# Substitutions in a minibinder against a sulfur carrier protein

A phenylalanine in the target's C-terminal tail offered a large aromatic surface at a site otherwise built from strands, loops and a helical arginine. The target was the molybdopterin synthase sulfur carrier subunit from Alphaproteobacteria, and the starting design was a helical minibinder of 78 residues.

Target sequence: MARVMFFGRLRDIAQCSERPVPFDGALSLDAFRRLVASGDDDLARALQAESTRVAVNATIAPRSVDLVIHPGDEVAFMPPFSGG

Starting binder sequence: NMIREFIEEQGSPEAAISGLQSALVEDAKGIDDEDEIARITDLFARMIAKILDEVGDTRFSLAEVRAELQRSVDSVKQ

This is the structural model for those sequences.
């Protein structure tokens, strides 16, 4: 499973600061966002927003990168830092 | 290289680090649980350390980065 953390307003939307997300194999980041939100339309919209940033295993990702998420990864979702 | 692309988006290594530090401090204001604050501080310290490592800046260890972030968080938590 992956360890998912939510920061800032994302914590309020998810109603938690952290949750485990079980899955097998590997997922694209887009598929992982949908899995994490699982039936929560507000969270799905927030995680898919281009302004929402992601860090995988403490490596902050640029906005335009394709990532693959594996079981055991630490994934943090954050709102934008600079207001832009 | 993801870290370099992030640095370019932010404009400089300094801007990238400053942005992460500010985000940590702002988020910590809304957290009362000391263990949760420690976990988020550690995460942000690790992100900043990776930026420093990528640009060849060896002036600060991970422990020193974490200590600086902890002081910033302490200043807003009283």
């Amino acid at each position: 499973m992956a360890r998912v953390m939510f920061f800032g307003r994302l914590r309020d939307i998810a109603q938690c600061s952290e949750r485990p997300v079980p899955f097998d194999g590997a997922l694209s980041l887009d598929a992982f966002r949908r899995l994490v939100a699982s039936g929560d339309d507000d969270l799905a919209r927030a995680l898919q927003a281009e302004s929402t940033r992601v860090a995988v295993n403490a490596t902050i990702a640029p906005r335009s990168v394709d990532l693959v998420i594996h079981p055991g990864d630490e994934v943090a979702f954050m709102p934008p830092f600079s207001g832009g | 290289n993801m870290i370099r692309e992030f640095i370019e988006e932010q404009g400089s290594p300094e801007a990238a680090i400053s942005g992460l530090q500010s985000a940590l401090v702002e988020d910590a204001k809304g957290i009362d649980d000391e263990d949760e604050i420690a976990r988020i501080t550690d995460l942000f310290a690790r992100m900043i350390a990776k930026i420093l490592d990528e640009v060849g800046d060896t002036r600060f260890s991970l422990a020193e980065v974490r200590a600086e972030l902890q002081r910033s968080v302490d200043s807003v938590k009283q």

All structures and effects on binding were computed, not measured. Each variant was compared with its parent, the best design up to that point.

## I40M

The I40M variant was predicted to bind about as well as its parent, the starting design. In binder helix 3, isoleucine and methionine both lay against target F7, so the flexible chain apparently did the same job as the branched one. Isoleucine was retained.

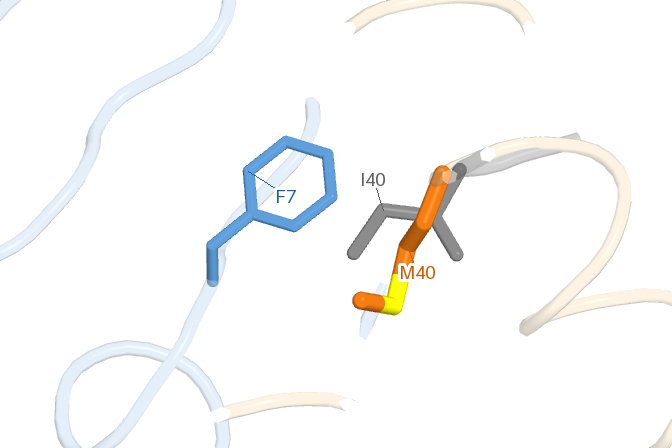
I40M beside target F7, with the old side chain gray, the new one orange and the target blue. Throughout, dashed lines are the polar contacts of just the one model drawn; only those that persist from model to model count as bonds in the text.

## M2H

M2H roughly matched the parent in predicted binding. In binder helix 1, methionine touched target T59, A61, P62, V65 and L67. Histidine kept P62, V65 and L67, suggesting that the contacts with T59 and A61 were dispensable here. Methionine stayed.

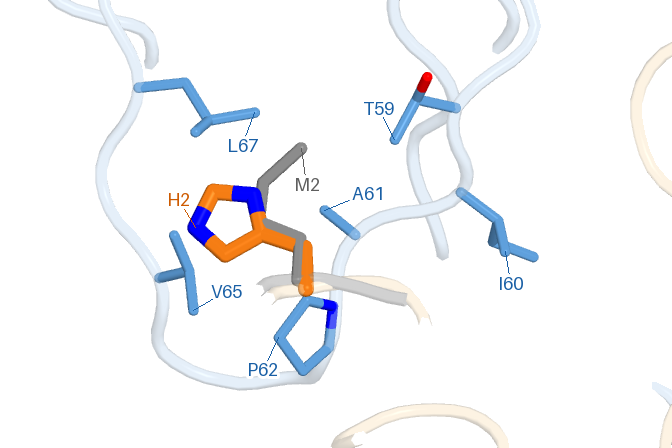
M2H with target T59, A61, P62, V65 and L67.

## S22D

S22D left the binder's modelled hold essentially as it was. Neither serine nor aspartate at this helix 2 position made a lasting target contact, which probably explained the indifference to charge. The substitution was not kept.

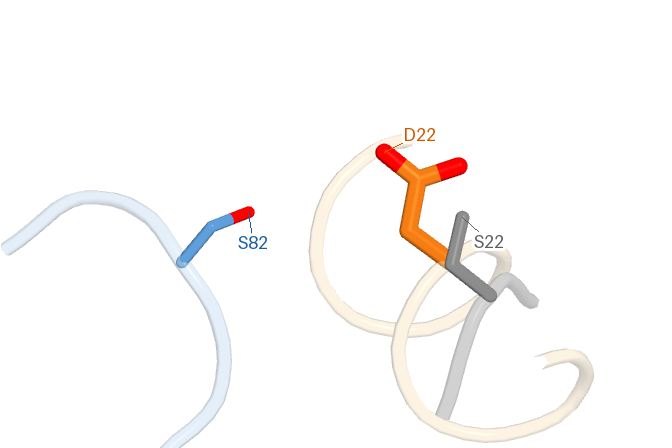
S22D shown with target S82.

## F6M

The F6M variant was predicted to be a far stronger binder than the parent. In helix 1, phenylalanine had rested against target R53, I60 and F81, whereas methionine lay against I60 and P62. Binder Q10 now reached target F81 and binder L20 reached target I60, although binder M2 lost target T59 and binder A23 drew away from F81.

Replacing the rigid ring with a slender chain may have let neighboring side chains settle onto the target. F6M became the parent.

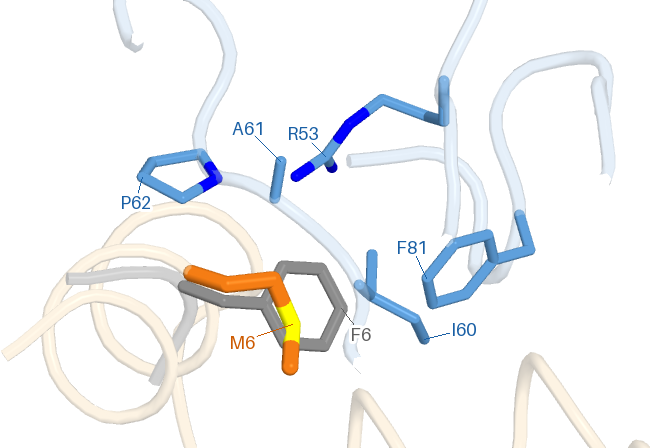
F6M among target R53, I60, P62 and F81.

## M2P

The binder with M2P was expected to bind far less avidly than the parent. Proline kept target P62 but lost V65 and L67, and binder R46 came away from target A58. Proline is often tolerated at the start of a helix, so its short reach may have mattered more than its constrained backbone.

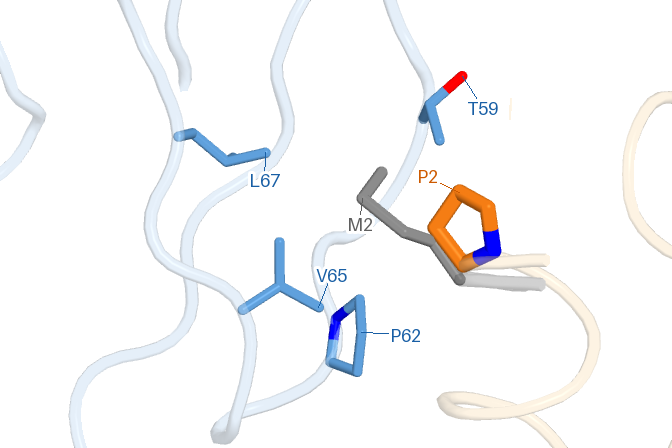
M2P with target P62, V65 and L67.

## E9D+I31D

Relative to the parent, E9D+I31D was predicted to strongly disfavor complex formation. Binder E9, in helix 1, had formed a salt bridge with target R53, touched P62 and R63, and hydrogen-bonded to the R63 backbone. Binder I31, in a loop, had leaned on target R11.

Neither aspartate held a steady contact. At position 9 the charge was preserved, but a chain shorter by one methylene apparently could not reach its partners. The loss could not be assigned to either substitution alone.

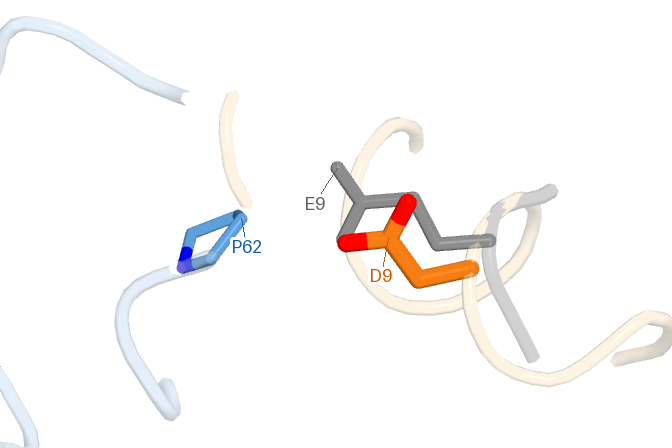
E9D and target P62, with the old binder laid onto the new pose.

## A23W

The A23W variant was predicted to bind far less tightly than the parent. Alanine in binder helix 2 had only grazed target F81. Tryptophan spread across F7, M78, P79 and F81 and hydrogen-bonded to the backbone of P79 and P80, while binder E9 lost target P62.

These mostly richer contacts did not explain the result. One possibility was that accommodating the large indole strained the rest of the interface.

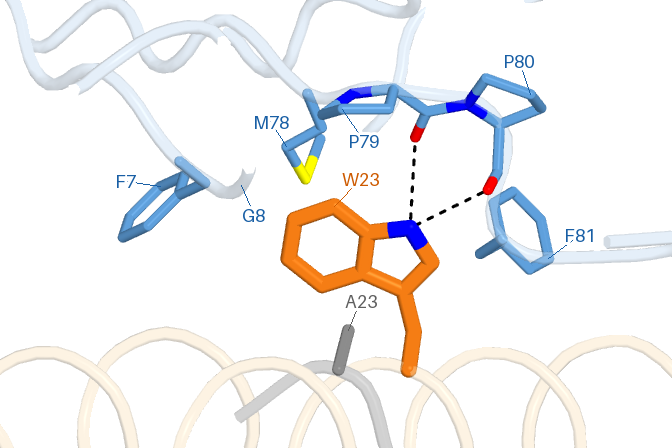
A23W among target F7, M78, P79, P80 and F81.

## M6I

M6I underperformed the parent in predicted binding. Isoleucine still touched target I60 and P62, but binder I3 lost target T59, and binder E9 lost both target P62 and its hydrogen bond to the R63 backbone. Branching close to the main chain may have altered how helix 1 sat on the target.

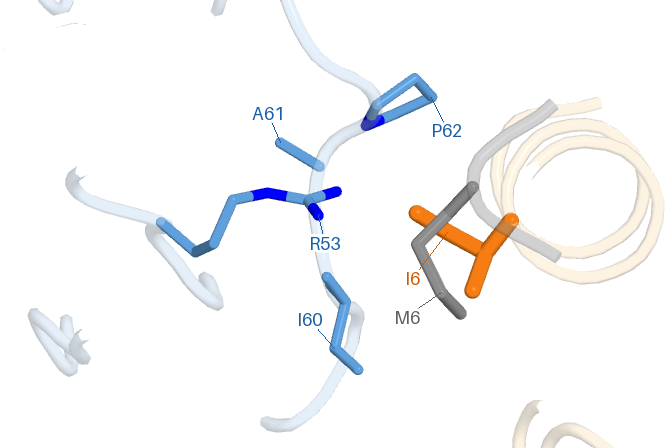
M6I with target R53, I60, A61 and P62.

## A23L+S75R

A23L+S75R tightened the binder's modelled hold relative to the parent. Leucine reached from helix 2 to target F7, M78 and P79, a nonpolar patch beyond the reach of alanine. Binder position 75, in helix 4, had no persistent target contact as either serine or arginine.

Hydrophobic packing by leucine was thus the likelier cause, though no variant separated the substitutions. Both joined F6M in the new parent.

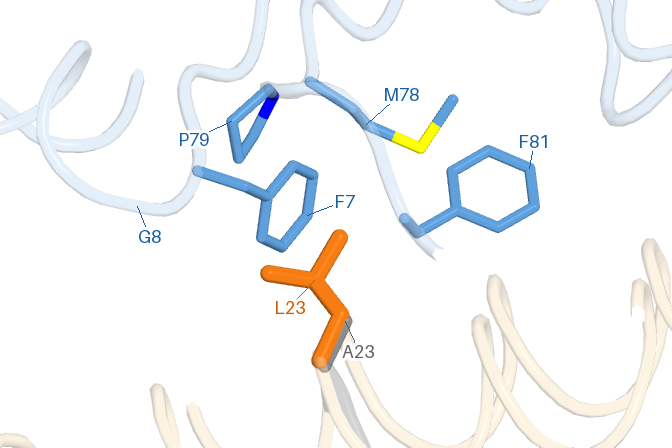
A23L among target F7, M78, P79 and F81.

## M6F

The M6F variant, built from the new parent, was predicted to be the weaker binder. The restored ring returned to target R53 and F81 and gave up P62, while binder Q10 lost its hydrogen bonds to target R53 and the F81 backbone. This supported the inference that phenylalanine competed with Q10 for the same part of the target.

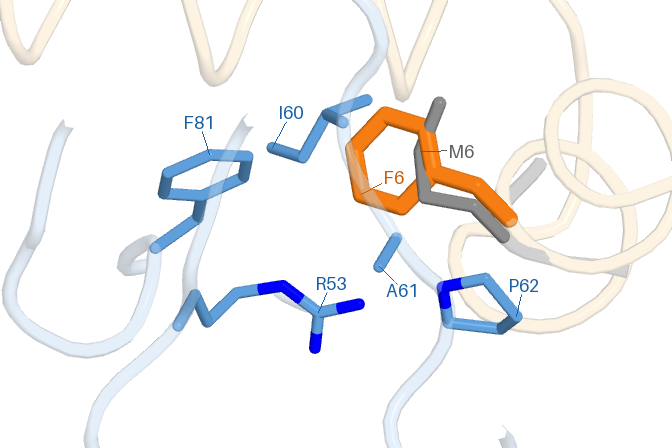
M6F among target R53, I60, P62 and F81.

## I3P

The binder with I3P was expected to bind less avidly than the parent. Isoleucine in helix 1 had rested on target T59, whereas proline merely brushed I60. Along the same helix, binder M2, E5 and E9 lost contacts with target V65, S64 and P62, respectively. Despite some new packing by binder M2 and M6, the helix seemed less well seated.

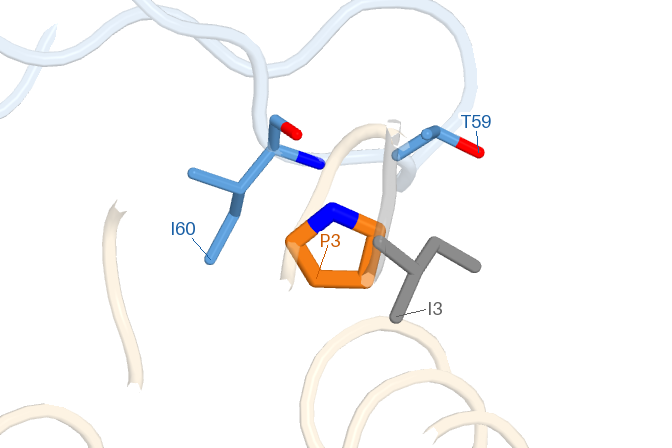
I3P beside target T59 and I60.

## I3P+M6F

I3P+M6F fell short of the parent in computed binding. Proline again lost target T59, and phenylalanine again traded target P62 for R53 and F81. Binder E5 exchanged its hydrogen bond to target S64 for one to the R63 backbone and a salt bridge with R53. Each substitution had been unfavorable alone, and these new polar contacts did not rescue the pair.

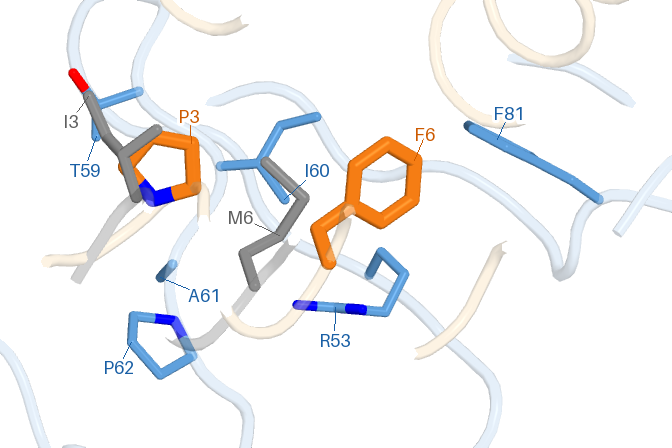
I3P+M6F with target R53, T59, I60, P62 and F81.

## M2A

M2A left the predicted hold far looser than the parent's. Alanine sat against target I60, A61 and P62 and no longer reached V65 or L67. Binder I3 lost target T59, and binder E5 lost target P62 and S64. Together with the histidine and proline variants, this suggested that position 2 needed a side chain long enough to reach V65 and L67.

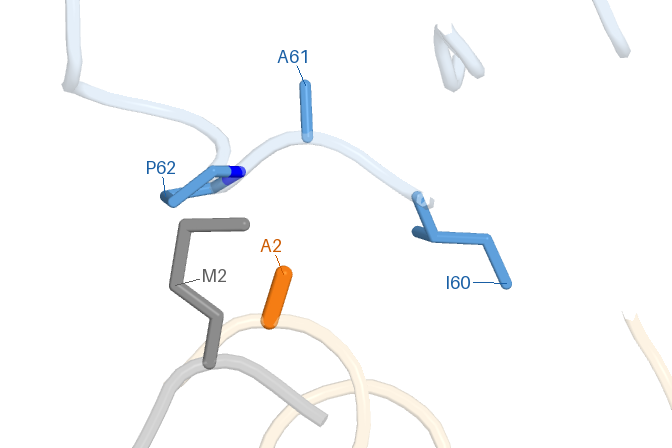
M2A with target I60, A61 and P62, the old binder laid onto the new pose.

## I31V

The I31V variant was modelled as neither stronger nor weaker than the parent. Valine in the binder loop only skimmed target R11, and binder Q10 lost its hydrogen bond to the target F81 backbone. Neither close packing on R11 nor that single bond seemed essential. Isoleucine remained.

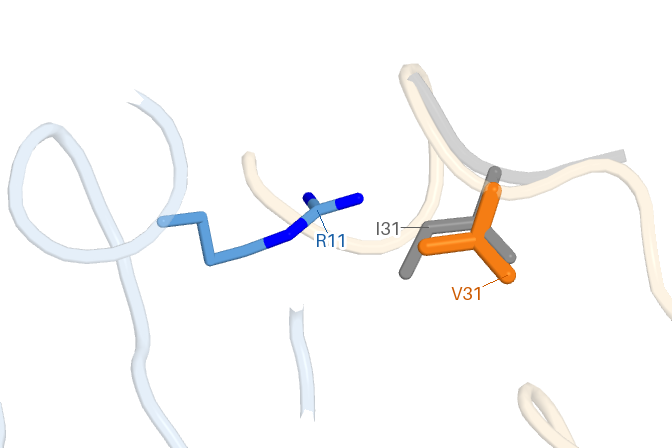
I31V beside target R11.

## A15G+G19A

Compared with the parent, A15G+G19A was predicted to greatly disfavor complex formation. Both helix 2 positions had lightly touched the target's tail at S82 and G83, with position 19 also near F81. Glycine at 15 lost its contact, alanine at 19 pressed on F81, and binder helix 1 lost contacts with target T59, P62 and S64.

The added methyl group may have crowded the tail, or the new glycine may have destabilized the helix. The pair could not distinguish these explanations.

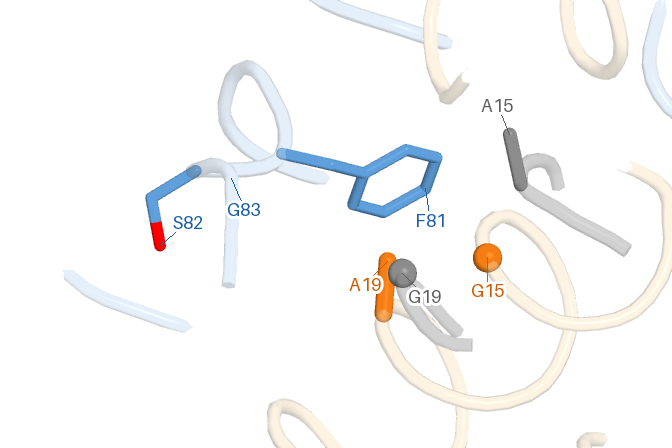
A15G+G19A with target F81, S82 and G83.

## I3P+D27T

The binder with I3P+D27T was expected to bind much less avidly than the parent. In helix 2, D27 had touched target F7, hydrogen-bonded to the G8 backbone and formed a salt bridge with R11. Threonine lay against F7 and R11 but made neither polar interaction, while proline again gave up target T59.

The setback exceeded that of I3P alone, suggesting that the carboxylate mattered, although D27T was never tested by itself.

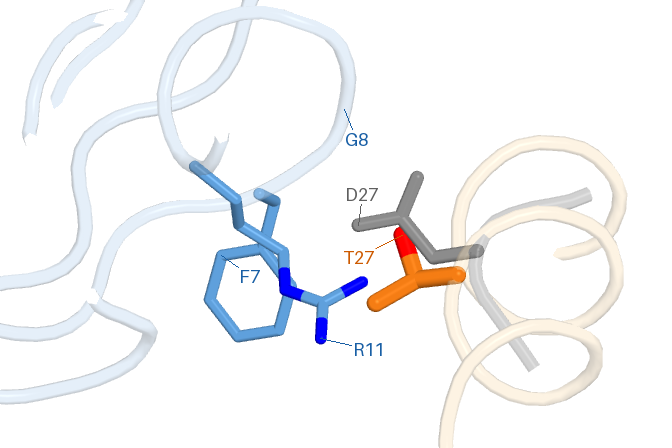
D27T with target F7, G8 and R11.

## S18D

The S18D variant was predicted to bind about as tightly as the parent. Serine in binder helix 2 made only glancing contact with target G83, and aspartate made no stable contact, so there was apparently little to lose. Serine was kept.

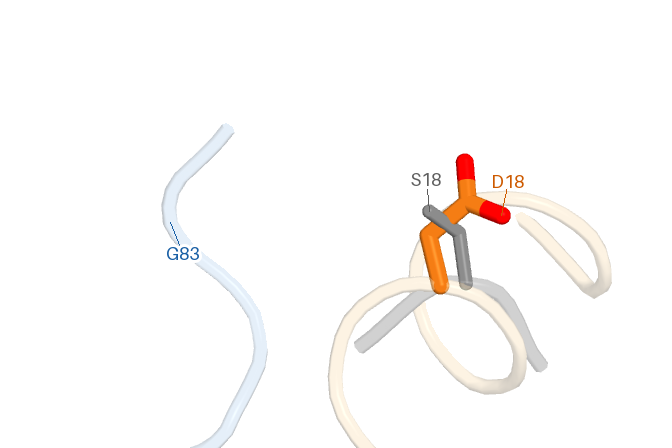
S18D shown with target G83.

## A16S

A16S stood level with the parent in predicted binding. Both alanine and serine in binder helix 2 sat at the fringe of target F81, and the added hydroxyl found no hydrogen-bond partner on the target. The parent was unchanged.

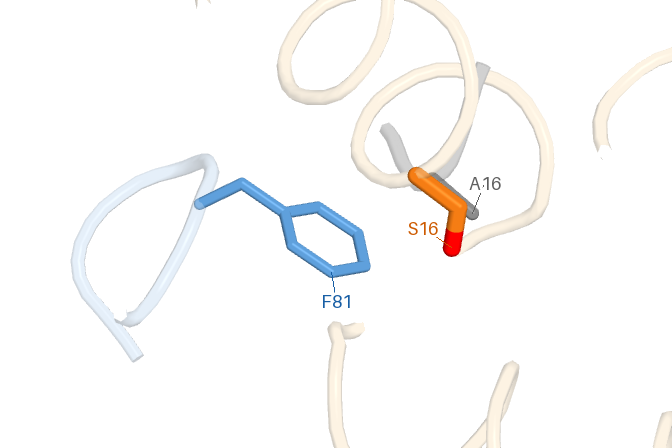
A16S beside target F81.

## L23F

L23F left the computed hold much as it was. Phenylalanine kept target F7 and P79 and exchanged M78 for F81. Binder Q10 shifted its hydrogen bonding from target R53 and F81 to S82, and binder D27 lost target F7. The gains and losses seemed to cancel, and leucine was retained.

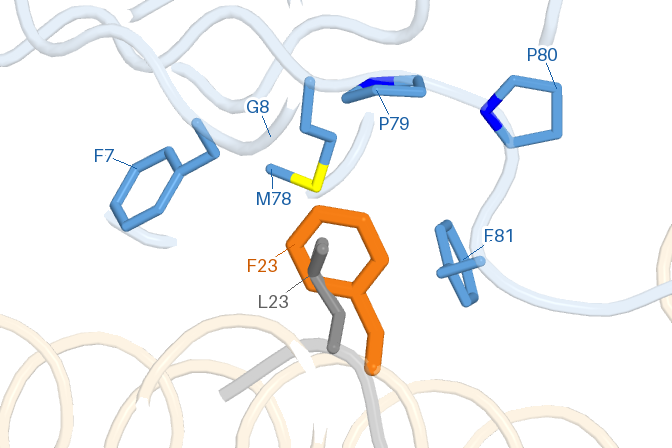
L23F among target F7, M78, P79 and F81.

## F6M+A23L+S75R

The best design overall carried F6M+A23L+S75R. It was predicted to bind far better than the starting design, and its interface was modelled with confidence.

Final binder sequence: NMIREMIEEQGSPEAAISGLQSLLVEDAKGIDDEDEIARITDLFARMIAKILDEVGDTRFSLAEVRAELQRSVDRVKQ

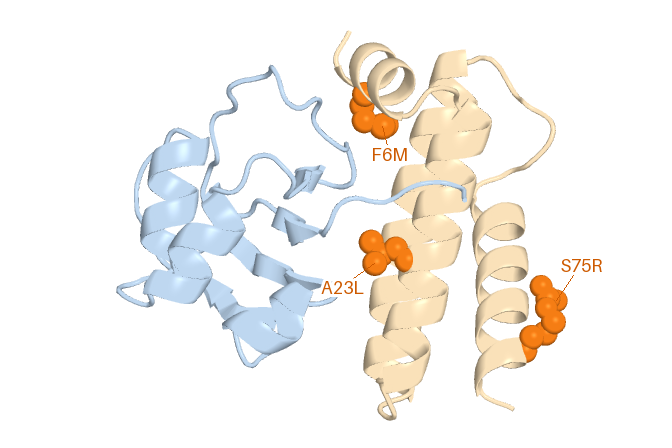
The final complex, with the target pale blue, the binder pale orange and the side chains of F6M+A23L+S75R as orange spheres.

## What the predictions favored

In binder helix 1, the predictions favored a side chain at position 2 that reached target V65 and L67, as methionine and histidine did, along with isoleucine at 3 against target T59. At 6, flexible methionine on target I60 and P62 was preferred to phenylalanine or isoleucine. Binder E9 and Q10 supplied polar partners for target R53.

In helix 2, leucine or phenylalanine at 23 suited the patch around target F7 and P79, and aspartate at 27 complemented target G8 and R11. In helix 3, binder I40, L43, F44 and M47 covered target M5, F7, A58, I60 and M78, flanked by salt bridges from binder R39 and R46 to target E18 and E74. Only position 40 was varied in that helix, so its preferences were largely inferred from the structure.

The predictions disfavored alanine or proline at binder position 2, proline at 3 and tryptophan at 23. Evidence from paired substitutions also argued, less certainly, against shortening E9, neutralizing D27 or disturbing A15 and G19 beside the target's tail. Overall, they favored side chains that reached the target's nonpolar patches while leaving room for neighboring contacts.